An aspartate on a helix of bacterial corrinoid adenosyltransferase sits in the middle of the site considered here, accepting hydrogen bonds from two loops of a designed nanobody. The structures and binding effects that follow are a prediction model's estimates, presumably reasonable but never measured.

Target sequence: MAKIYTKTGDRGDTRLFDGTKVRKHDDRVEAYGDVDELNSFIGAAASFLKDTELPSMLAEIQKDLFSVGAQLADPGFKNQSGAKFQIRKERIEALENAIDRFETELPALRQFILAGGGNAGALLHVARTVCRRAERRVVSLSEKVEVNPNVIEYLNRLSDFLFVIARVVNHREGKQEILW

Starting nanobody: EVQLQASGGGFVQPGGSLRLSCAASGYTRGISLMGWFRQAPGKEREFVSAIRVYGSGRTYYADSVKGRFTISRDNSKNTVYLQMNSLRAEDTATYYCAPGNDIDWLKSPEGVDYWGQGTQVTVSS

A model of the two together, with the target as the first chain:
């Protein structure tokens, strides 16, 4: 079985035969598309920020998402040491540390909040929800093809980060969060 | 898919203490929060407490349990604990644990798609 994965086992081409074509192609395209969309919304949100720290962090995240997208778009990807476009655990830890740091600016959350705020904050909330969709799509894909497990963990942490900084940005701009 | 097992319920007198455990197995990389809910007979499920399972482990509590309940985690065992002190009759309920990625979603019963078996806590003299 392992040898079947070299050249022909990848196909696997759609031309092999059975009528129930694997929707791997569609799932991969959908996962890449969701990550690309996420990346675009992060860029849009960053365009409303004037300071240097948050736009810089978001730019690094956009570079990470480029690597994630390139990996997802590669039908020949193998999860191995030295693989191109890996997301290293240090990038996940950076998100975790940033979440802890930025949360110190926020009051304790006692109730649900409505997603919204100023332009940057609202767009960061959109990016958060797109990030959650991208994570679900990658999980579904990972049931069918090899995906670096750090990708799923990264997207999970990124959605938490986007929630935190949407709140931080609104707080810094004096925008009231609507409690529900 | 993640599988959760809540345990540690029992009978206790008012003022007593009990420690609940929630062990997670299966796919755990997709969760960032573990939460406790409870449901008393004839009432809706309500949020009790949650903890972030990474980083500093930020904790969240319902107002009704603050100062009496403490949530903690042991990541080496993928297990979250709820230490319940100064128990009252109104704490009597079935306690459930659930995973989550967003505290807003975790605090809502609608945000939790899967409820495992709960563990019964009964506070009675």

Numbering runs sequentially along each chain, without an antibody scheme, and makes that aspartate Asp160. Every mutation is in the nanobody, and each step is compared with the parent sequence, the best design up to that point.

## Step 1: Positions 29 and 30

CDR1 takes lysine in place of Arg29 and valine in place of Gly30. The arginine packs against the target's Pro149 and pairs with Glu153, while the glycine backbone hydrogen-bonds to the target's Asn156.

If these mutations go ahead, the parent sequence is predicted to remain the better binder. The variant cannot be placed reliably on the target. Valine may restrict a backbone that needs glycine's freedom, but either mutation could be responsible.

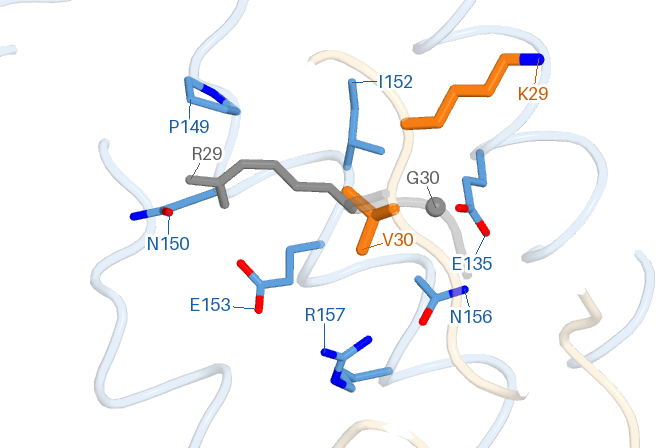
Lys29 and Val30, laid onto the parent's pose near target Pro149, Glu153 and Asn156, with old side chains gray, new ones orange and target residues blue. Each close-up shows one of several predicted models, with close polar atoms joined by dashes; the discussion ignores those that don't recur across predictions.

## Step 2: Positions 52 and 108

This step puts serine in place of Arg52 in CDR2 and threonine in place of Ser108 in CDR3. The arginine forms a salt bridge with the target's Glu103, and Ser108 rests against the target's Phe112.

Under these mutations, predicted binding is worse, and no convincing pose emerges. Losing a positive charge beside an acidic helix is a plausible cause, though it is not tested alone.

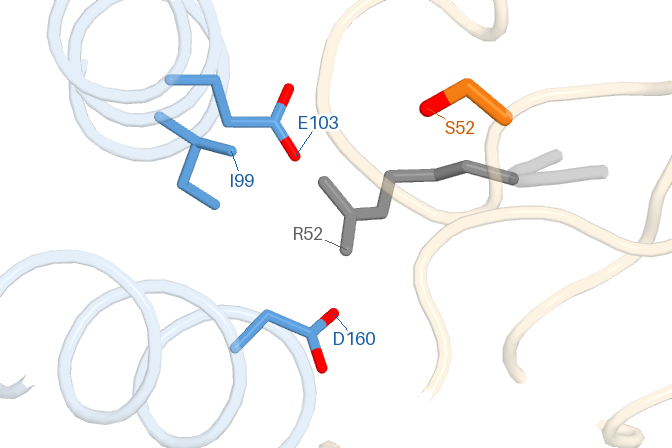
Serine in place of Arg52, with target Ile99, Glu103 and Asp160.

## Step 3: Positions 101 and 104

CDR3 receives arginine in place of Asn101 and alanine in place of Asp104. The asparagine grazes the target's Arg132, Asn156 and Asp160, and the aspartate grazes its Phe112.

The modelled complex binds more tightly, and the variant becomes the parent sequence. Arg101 pairs with the target's Glu135 and packs against Arg132 despite their like charges. Ala104 packs on Phe112, and the nanobody's Ser32 gains a hydrogen bond to Asn156. Both the new salt bridge and a nonpolar group beside an aromatic ring may help.

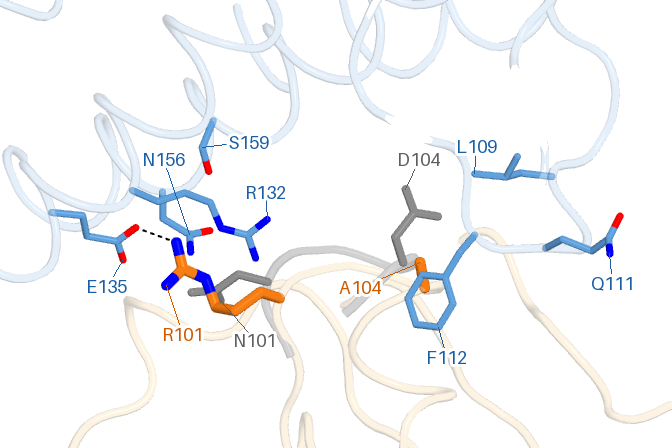
Arg101 and Ala104, with target Phe112, Arg132, Glu135 and Asn156.

## Step 4: Position 105

Next comes threonine in place of Trp105, a CDR3 residue that only brushes the target's Phe112.

Grafting it onto the parent sequence improves the predicted grip, and it is kept. Threonine makes just as little contact, but its surroundings shift. The nanobody's Arg52 gains a salt bridge to Asp100, and the backbones of its Arg101 and Ile103 hydrogen-bond to Asn156 and Asp160. Arg101 leaves both Glu135 and the charge of Arg132, while the nanobody's Tyr54 stops packing on Asp160. Removing a bulky ring perhaps lets the loop settle.

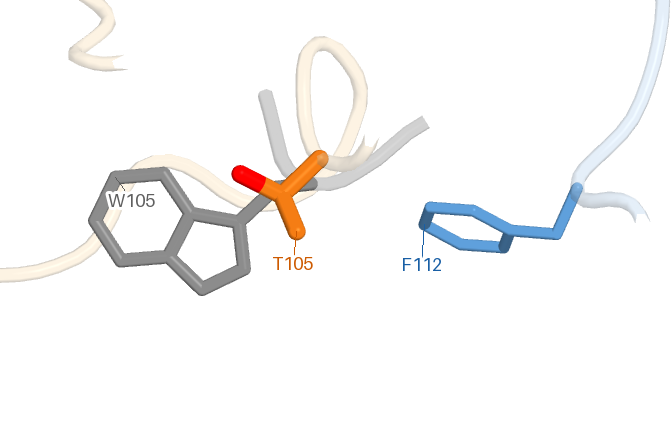
Threonine in place of Trp105, with target Phe112.

## Step 5: Positions 58 and 107

The mutations are lysine in place of Arg58 in CDR2 and phenylalanine in place of Lys107 in CDR3. Arg58 engages the target's Glu103 through packing, a salt bridge and a hydrogen bond to its backbone. Lys107 hydrogen-bonds to the backbone of the target's Arg110.

Against the parent sequence, the pair likely wins on predicted binding, and both are carried forward. Lys58 keeps only the packing, whereas Phe107 lies along the target loop from Leu109 to Phe112. A ring plausibly suits this partly hydrophobic, positively charged loop better than lysine, although the two contributions cannot be separated.

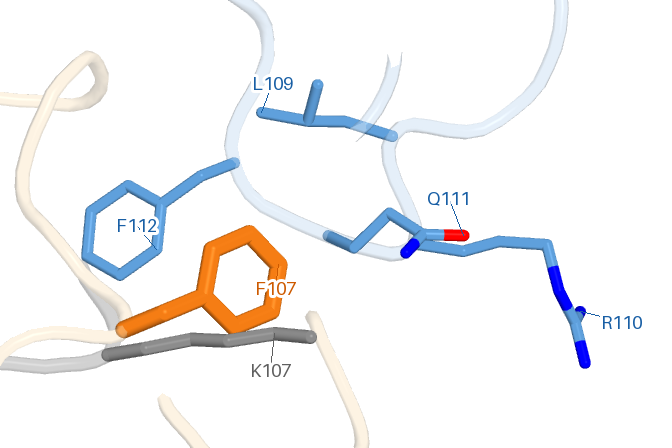
Phenylalanine in place of Lys107, with target Leu109, Arg110, Gln111 and Phe112.

## Step 6: Positions 54 and 55

CDR2 takes lysine in place of Tyr54 and tyrosine in place of Gly55. Tyr54 packs against the target's Glu96, Ile99 and Arg157 and hydrogen-bonds to Asp160. The glycine hardly reaches the target's Asp100.

With these changes, the parent sequence is expected to be the better binder by far. The model finds no dependable pose. Lysine lacks the ring's flat packing surface, and bulk at position 55 may also disturb the turn.

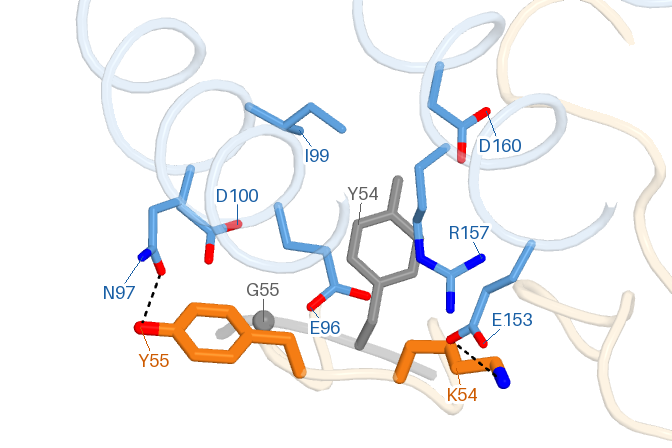
Lys54 and Tyr55, with target Glu96, Ile99, Asp100, Arg157 and Asp160.

## Step 7: Positions 55 and 56

Here the turn has tryptophan in place of Gly55 and threonine in place of Ser56. The glycine makes little contact, but the serine hydrogen-bonds to the target's Asp100 through both backbone and side chain.

Computed binding is much worse. Trp55 packs on the target's Glu96, and Thr56 touches Asp100 without those hydrogen bonds. The nanobody's Lys58 gains a salt bridge to Glu103, but its Tyr54 leaves Ile99 and its Ile31 loses a backbone hydrogen bond to Arg157. The added bulk seems to displace the loop.

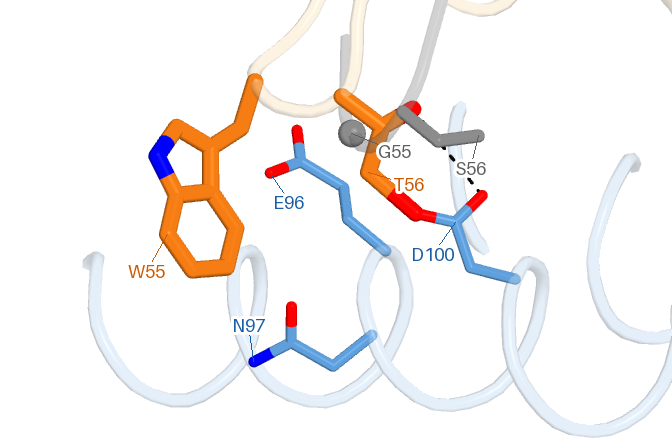
Trp55 and Thr56, with target Glu96, Asn97 and Asp100.

## Step 8: Positions 30 and 105

This step puts serine in place of Gly30, whose backbone bonds to the target's Asn156, and tryptophan in place of Thr105, which skims the target's Phe112.

The variant is predicted to bind less tightly than the parent sequence. Ser30 preserves the backbone bond, Trp105 finds no lasting contact, and the nanobody's Lys58 lets go of Glu103. The result agrees with step 4, though serine may share the blame.

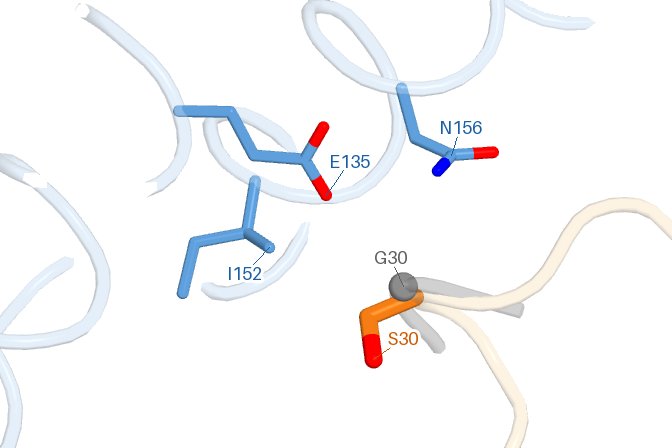
Serine in place of Gly30, with target Glu135, Ile152 and Asn156.

## Step 9: Position 29

CDR1 receives glycine in place of Arg29, which by now has no persistent contact with the target.

This mutation improves the modelled grip and joins the parent sequence. Gly29 lies lightly against the target's Glu135, Val139 and Ile152, and the neighboring Gly30 gains a backbone hydrogen bond to Glu135. Trading an idle side chain for flexibility probably lets the loop approach the helix.

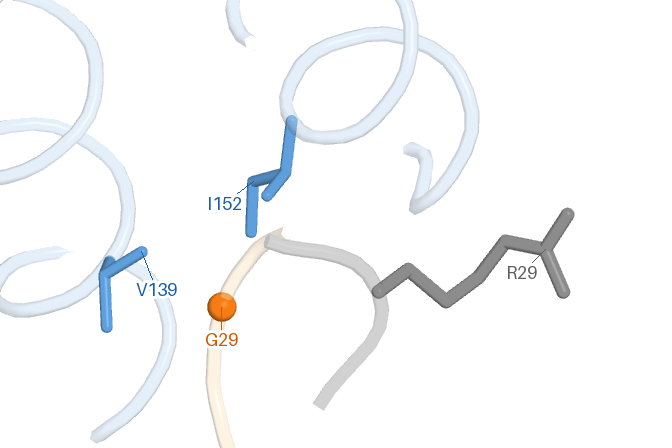
Glycine in place of Arg29, with the old binder laid onto the new pose beside target Val139 and Ile152.

## Step 10: Position 54

The sole mutation is glutamate in place of Tyr54, whose ring lies on the target's Glu96, Ile99 and Arg157 and whose hydroxyl bonds to Asp160.

Against the parent sequence, glutamate loses heavily on predicted binding, leaving no trustworthy pose. It removes the ring and would bring negative charge close to the target's Glu96 and Asp160, both likely penalties.

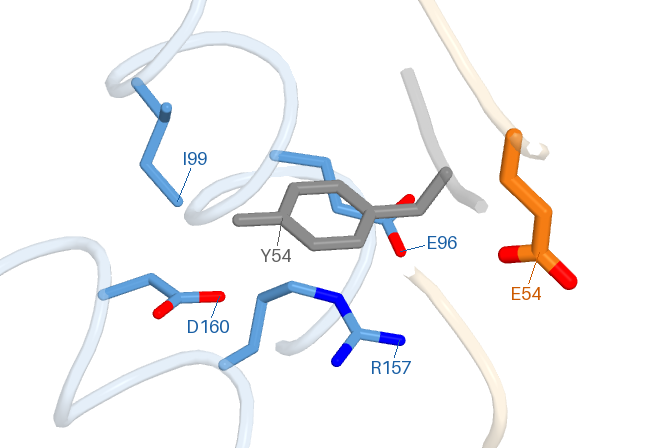
Glutamate in place of Tyr54, with target Glu96, Ile99, Arg157 and Asp160.

## Step 11: Positions 54 and 56

CDR2 takes histidine in place of Tyr54 and valine in place of Ser56, the residues that hydrogen-bond to the target's Asp160 and Asp100, respectively.

If these go ahead, the parent sequence is predicted to remain far the better binder. His54 packs on the target's Glu96 and Arg157 and bonds to the latter, but misses Ile99 and Asp160. Val56 packs on Asp100 and retains only the backbone bond. The nanobody's Arg52 and Ser108 gain packing, while its Gly30 and Ile31 lose their backbone bonds. Aromaticity may be insufficient without tyrosine's reach, though the lost serine hydroxyl could matter too.

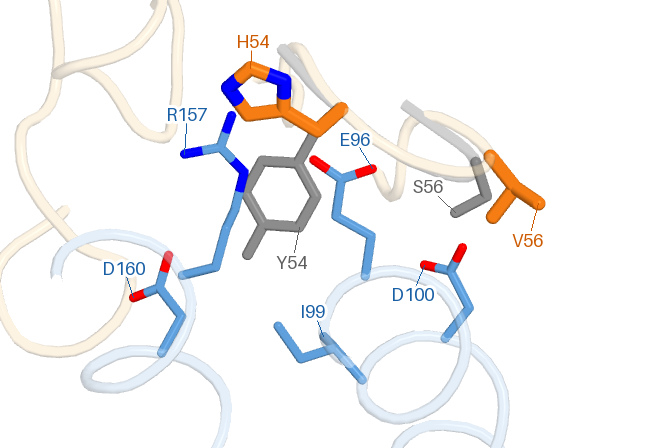
His54 and Val56, with target Glu96, Ile99, Asp100, Arg157 and Asp160.

## Step 12: Positions 28 and 102

The mutations are valine in place of Thr28 in CDR1 and tyrosine in place of Asp102 in CDR3. The threonine grazes the target's Val139, and the aspartate packs and forms a salt bridge with the target's Arg132.

Under this pair, expected binding is much worse. Val28 makes no stable contact. Tyr102 packs on the target's Arg132, Glu135 and Ser159 and hydrogen-bonds to Glu135, while the nanobody's Gly30 loses Glu135 and its Tyr60 loses Leu109. The new packing apparently fails to repay the lost charge pair.

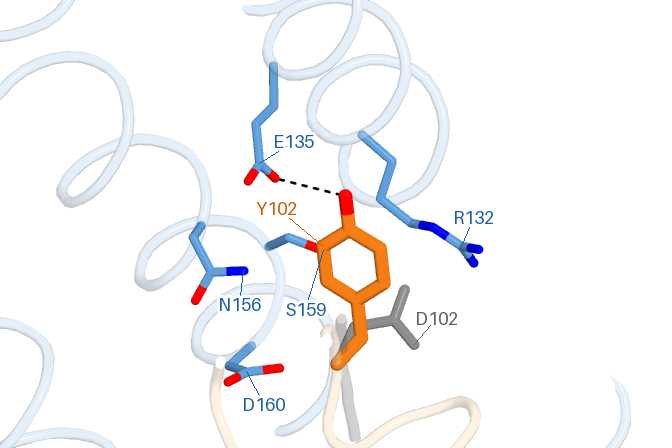
Tyrosine in place of Asp102, with target Arg132, Glu135 and Ser159.

## Step 13: Position 103

CDR3 has valine in place of Ile103, which packs on the target's Asp160 and Phe163 and bonds to Asp160 through its backbone.

The computed complex binds far less tightly. Valine keeps Phe163 but loses both contacts with Asp160. The nanobody's Phe107 and Ser108 pick up Phe112, while its Tyr60 leaves Leu109. One missing methylene group seems enough to reseat the loop.

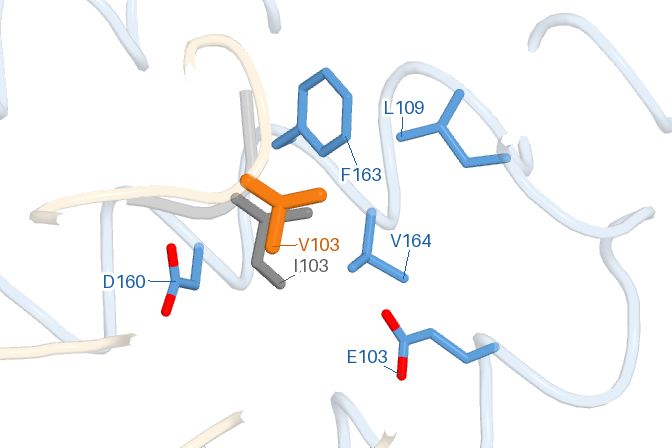
Valine in place of Ile103, with target Leu109, Asp160 and Phe163.

## Step 14: Position 102

Tyrosine in place of Asp102 now appears alone, again removing the salt bridge to the target's Arg132.

Grafting it onto the parent sequence greatly loosens the predicted grip, so it could by itself explain step 12. Tyr102 packs on Arg132 and hydrogen-bonds to it and to the target's Arg128. The nanobody's Ser32 and Arg101 gain polar contacts, but its Gly30, Ile31 and Tyr60 lose their holds. A compact anion evidently suits these arginines better than a large neutral ring.

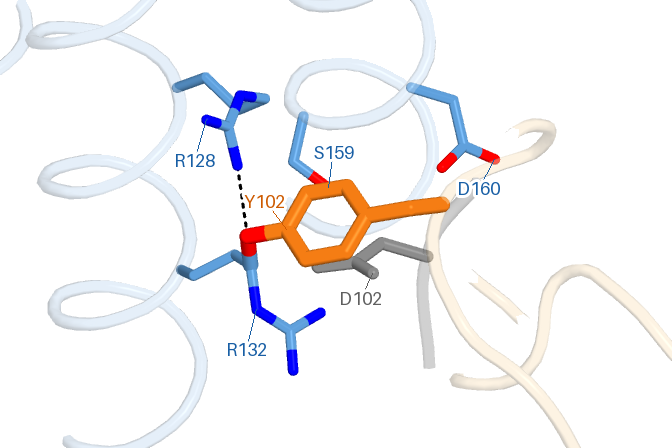
Tyrosine in place of Asp102, with target Arg128, Arg132, Ser159 and Asp160.

## Step 15: Position 56

This step tests threonine in place of Ser56, with its backbone and side-chain hydrogen bonds to the target's Asp100.

Against the parent sequence, it likely ties on predicted binding and is not adopted. Threonine preserves both bonds and adds some packing. This tolerance points to Trp55 as the main difficulty in step 7.

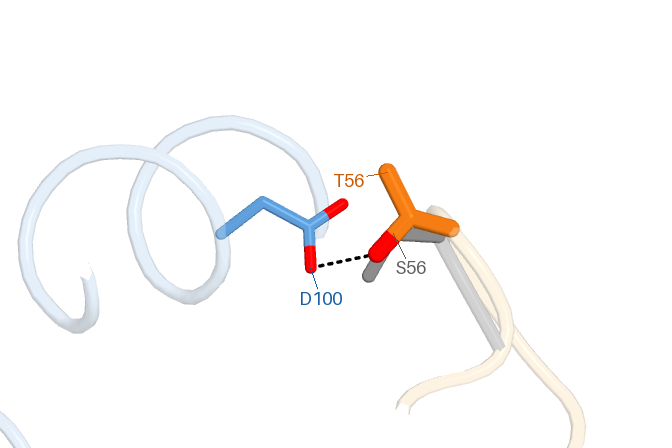
Threonine in place of Ser56, with target Asp100.

## The resulting design

The best design is the one from step 9, carrying Gly29, Lys58, Arg101, Ala104, Thr105 and Phe107. It is predicted to bind far better than the starting nanobody, with a confidently modelled interface.

Final sequence: EVQLQASGGGFVQPGGSLRLSCAASGYTGGISLMGWFRQAPGKEREFVSAIRVYGSGKTYYADSVKGRFTISRDNSKNTVYLQMNSLRAEDTATYYCAPGRDIATLFSPEGVDYWGQGTQVTVSS

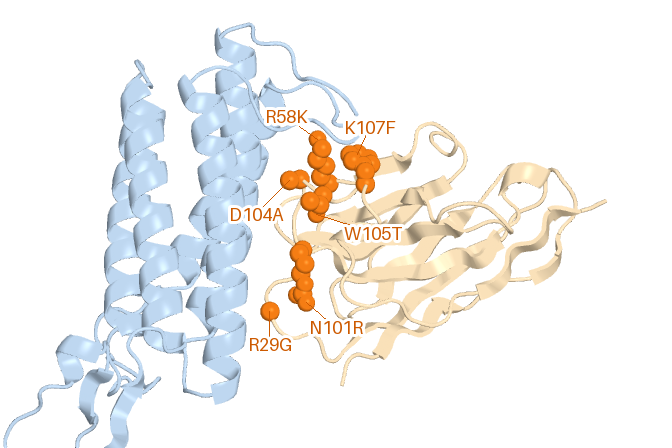
The final complex, with the target pale blue, the nanobody pale orange and side chains that differ from the start as orange spheres.

The predictions favor a binder that surrounds the target's Asp160 with hydrogen bonds, supplied here by Ser32, Tyr54 and the Ile103 backbone. Position 54 calls for tyrosine's ring and hydroxyl, position 103 for isoleucine against the target's Phe163, and position 102 for aspartate against its Arg132. The target's acidic Asp100 and Glu103 appear well served by arginine at 52 and a small hydroxyl side chain at 56.

At the edges, the models favor glycine at 29 and threonine over tryptophan at 105. With less certainty, since they arrive in paired mutations, they also favor arginine at 101, alanine at 104 and phenylalanine at 107 along the target's Leu109 loop. They argue against charge at 54, bulk at 55 or 102, and a shorter side chain at 103, even where such changes create new contacts.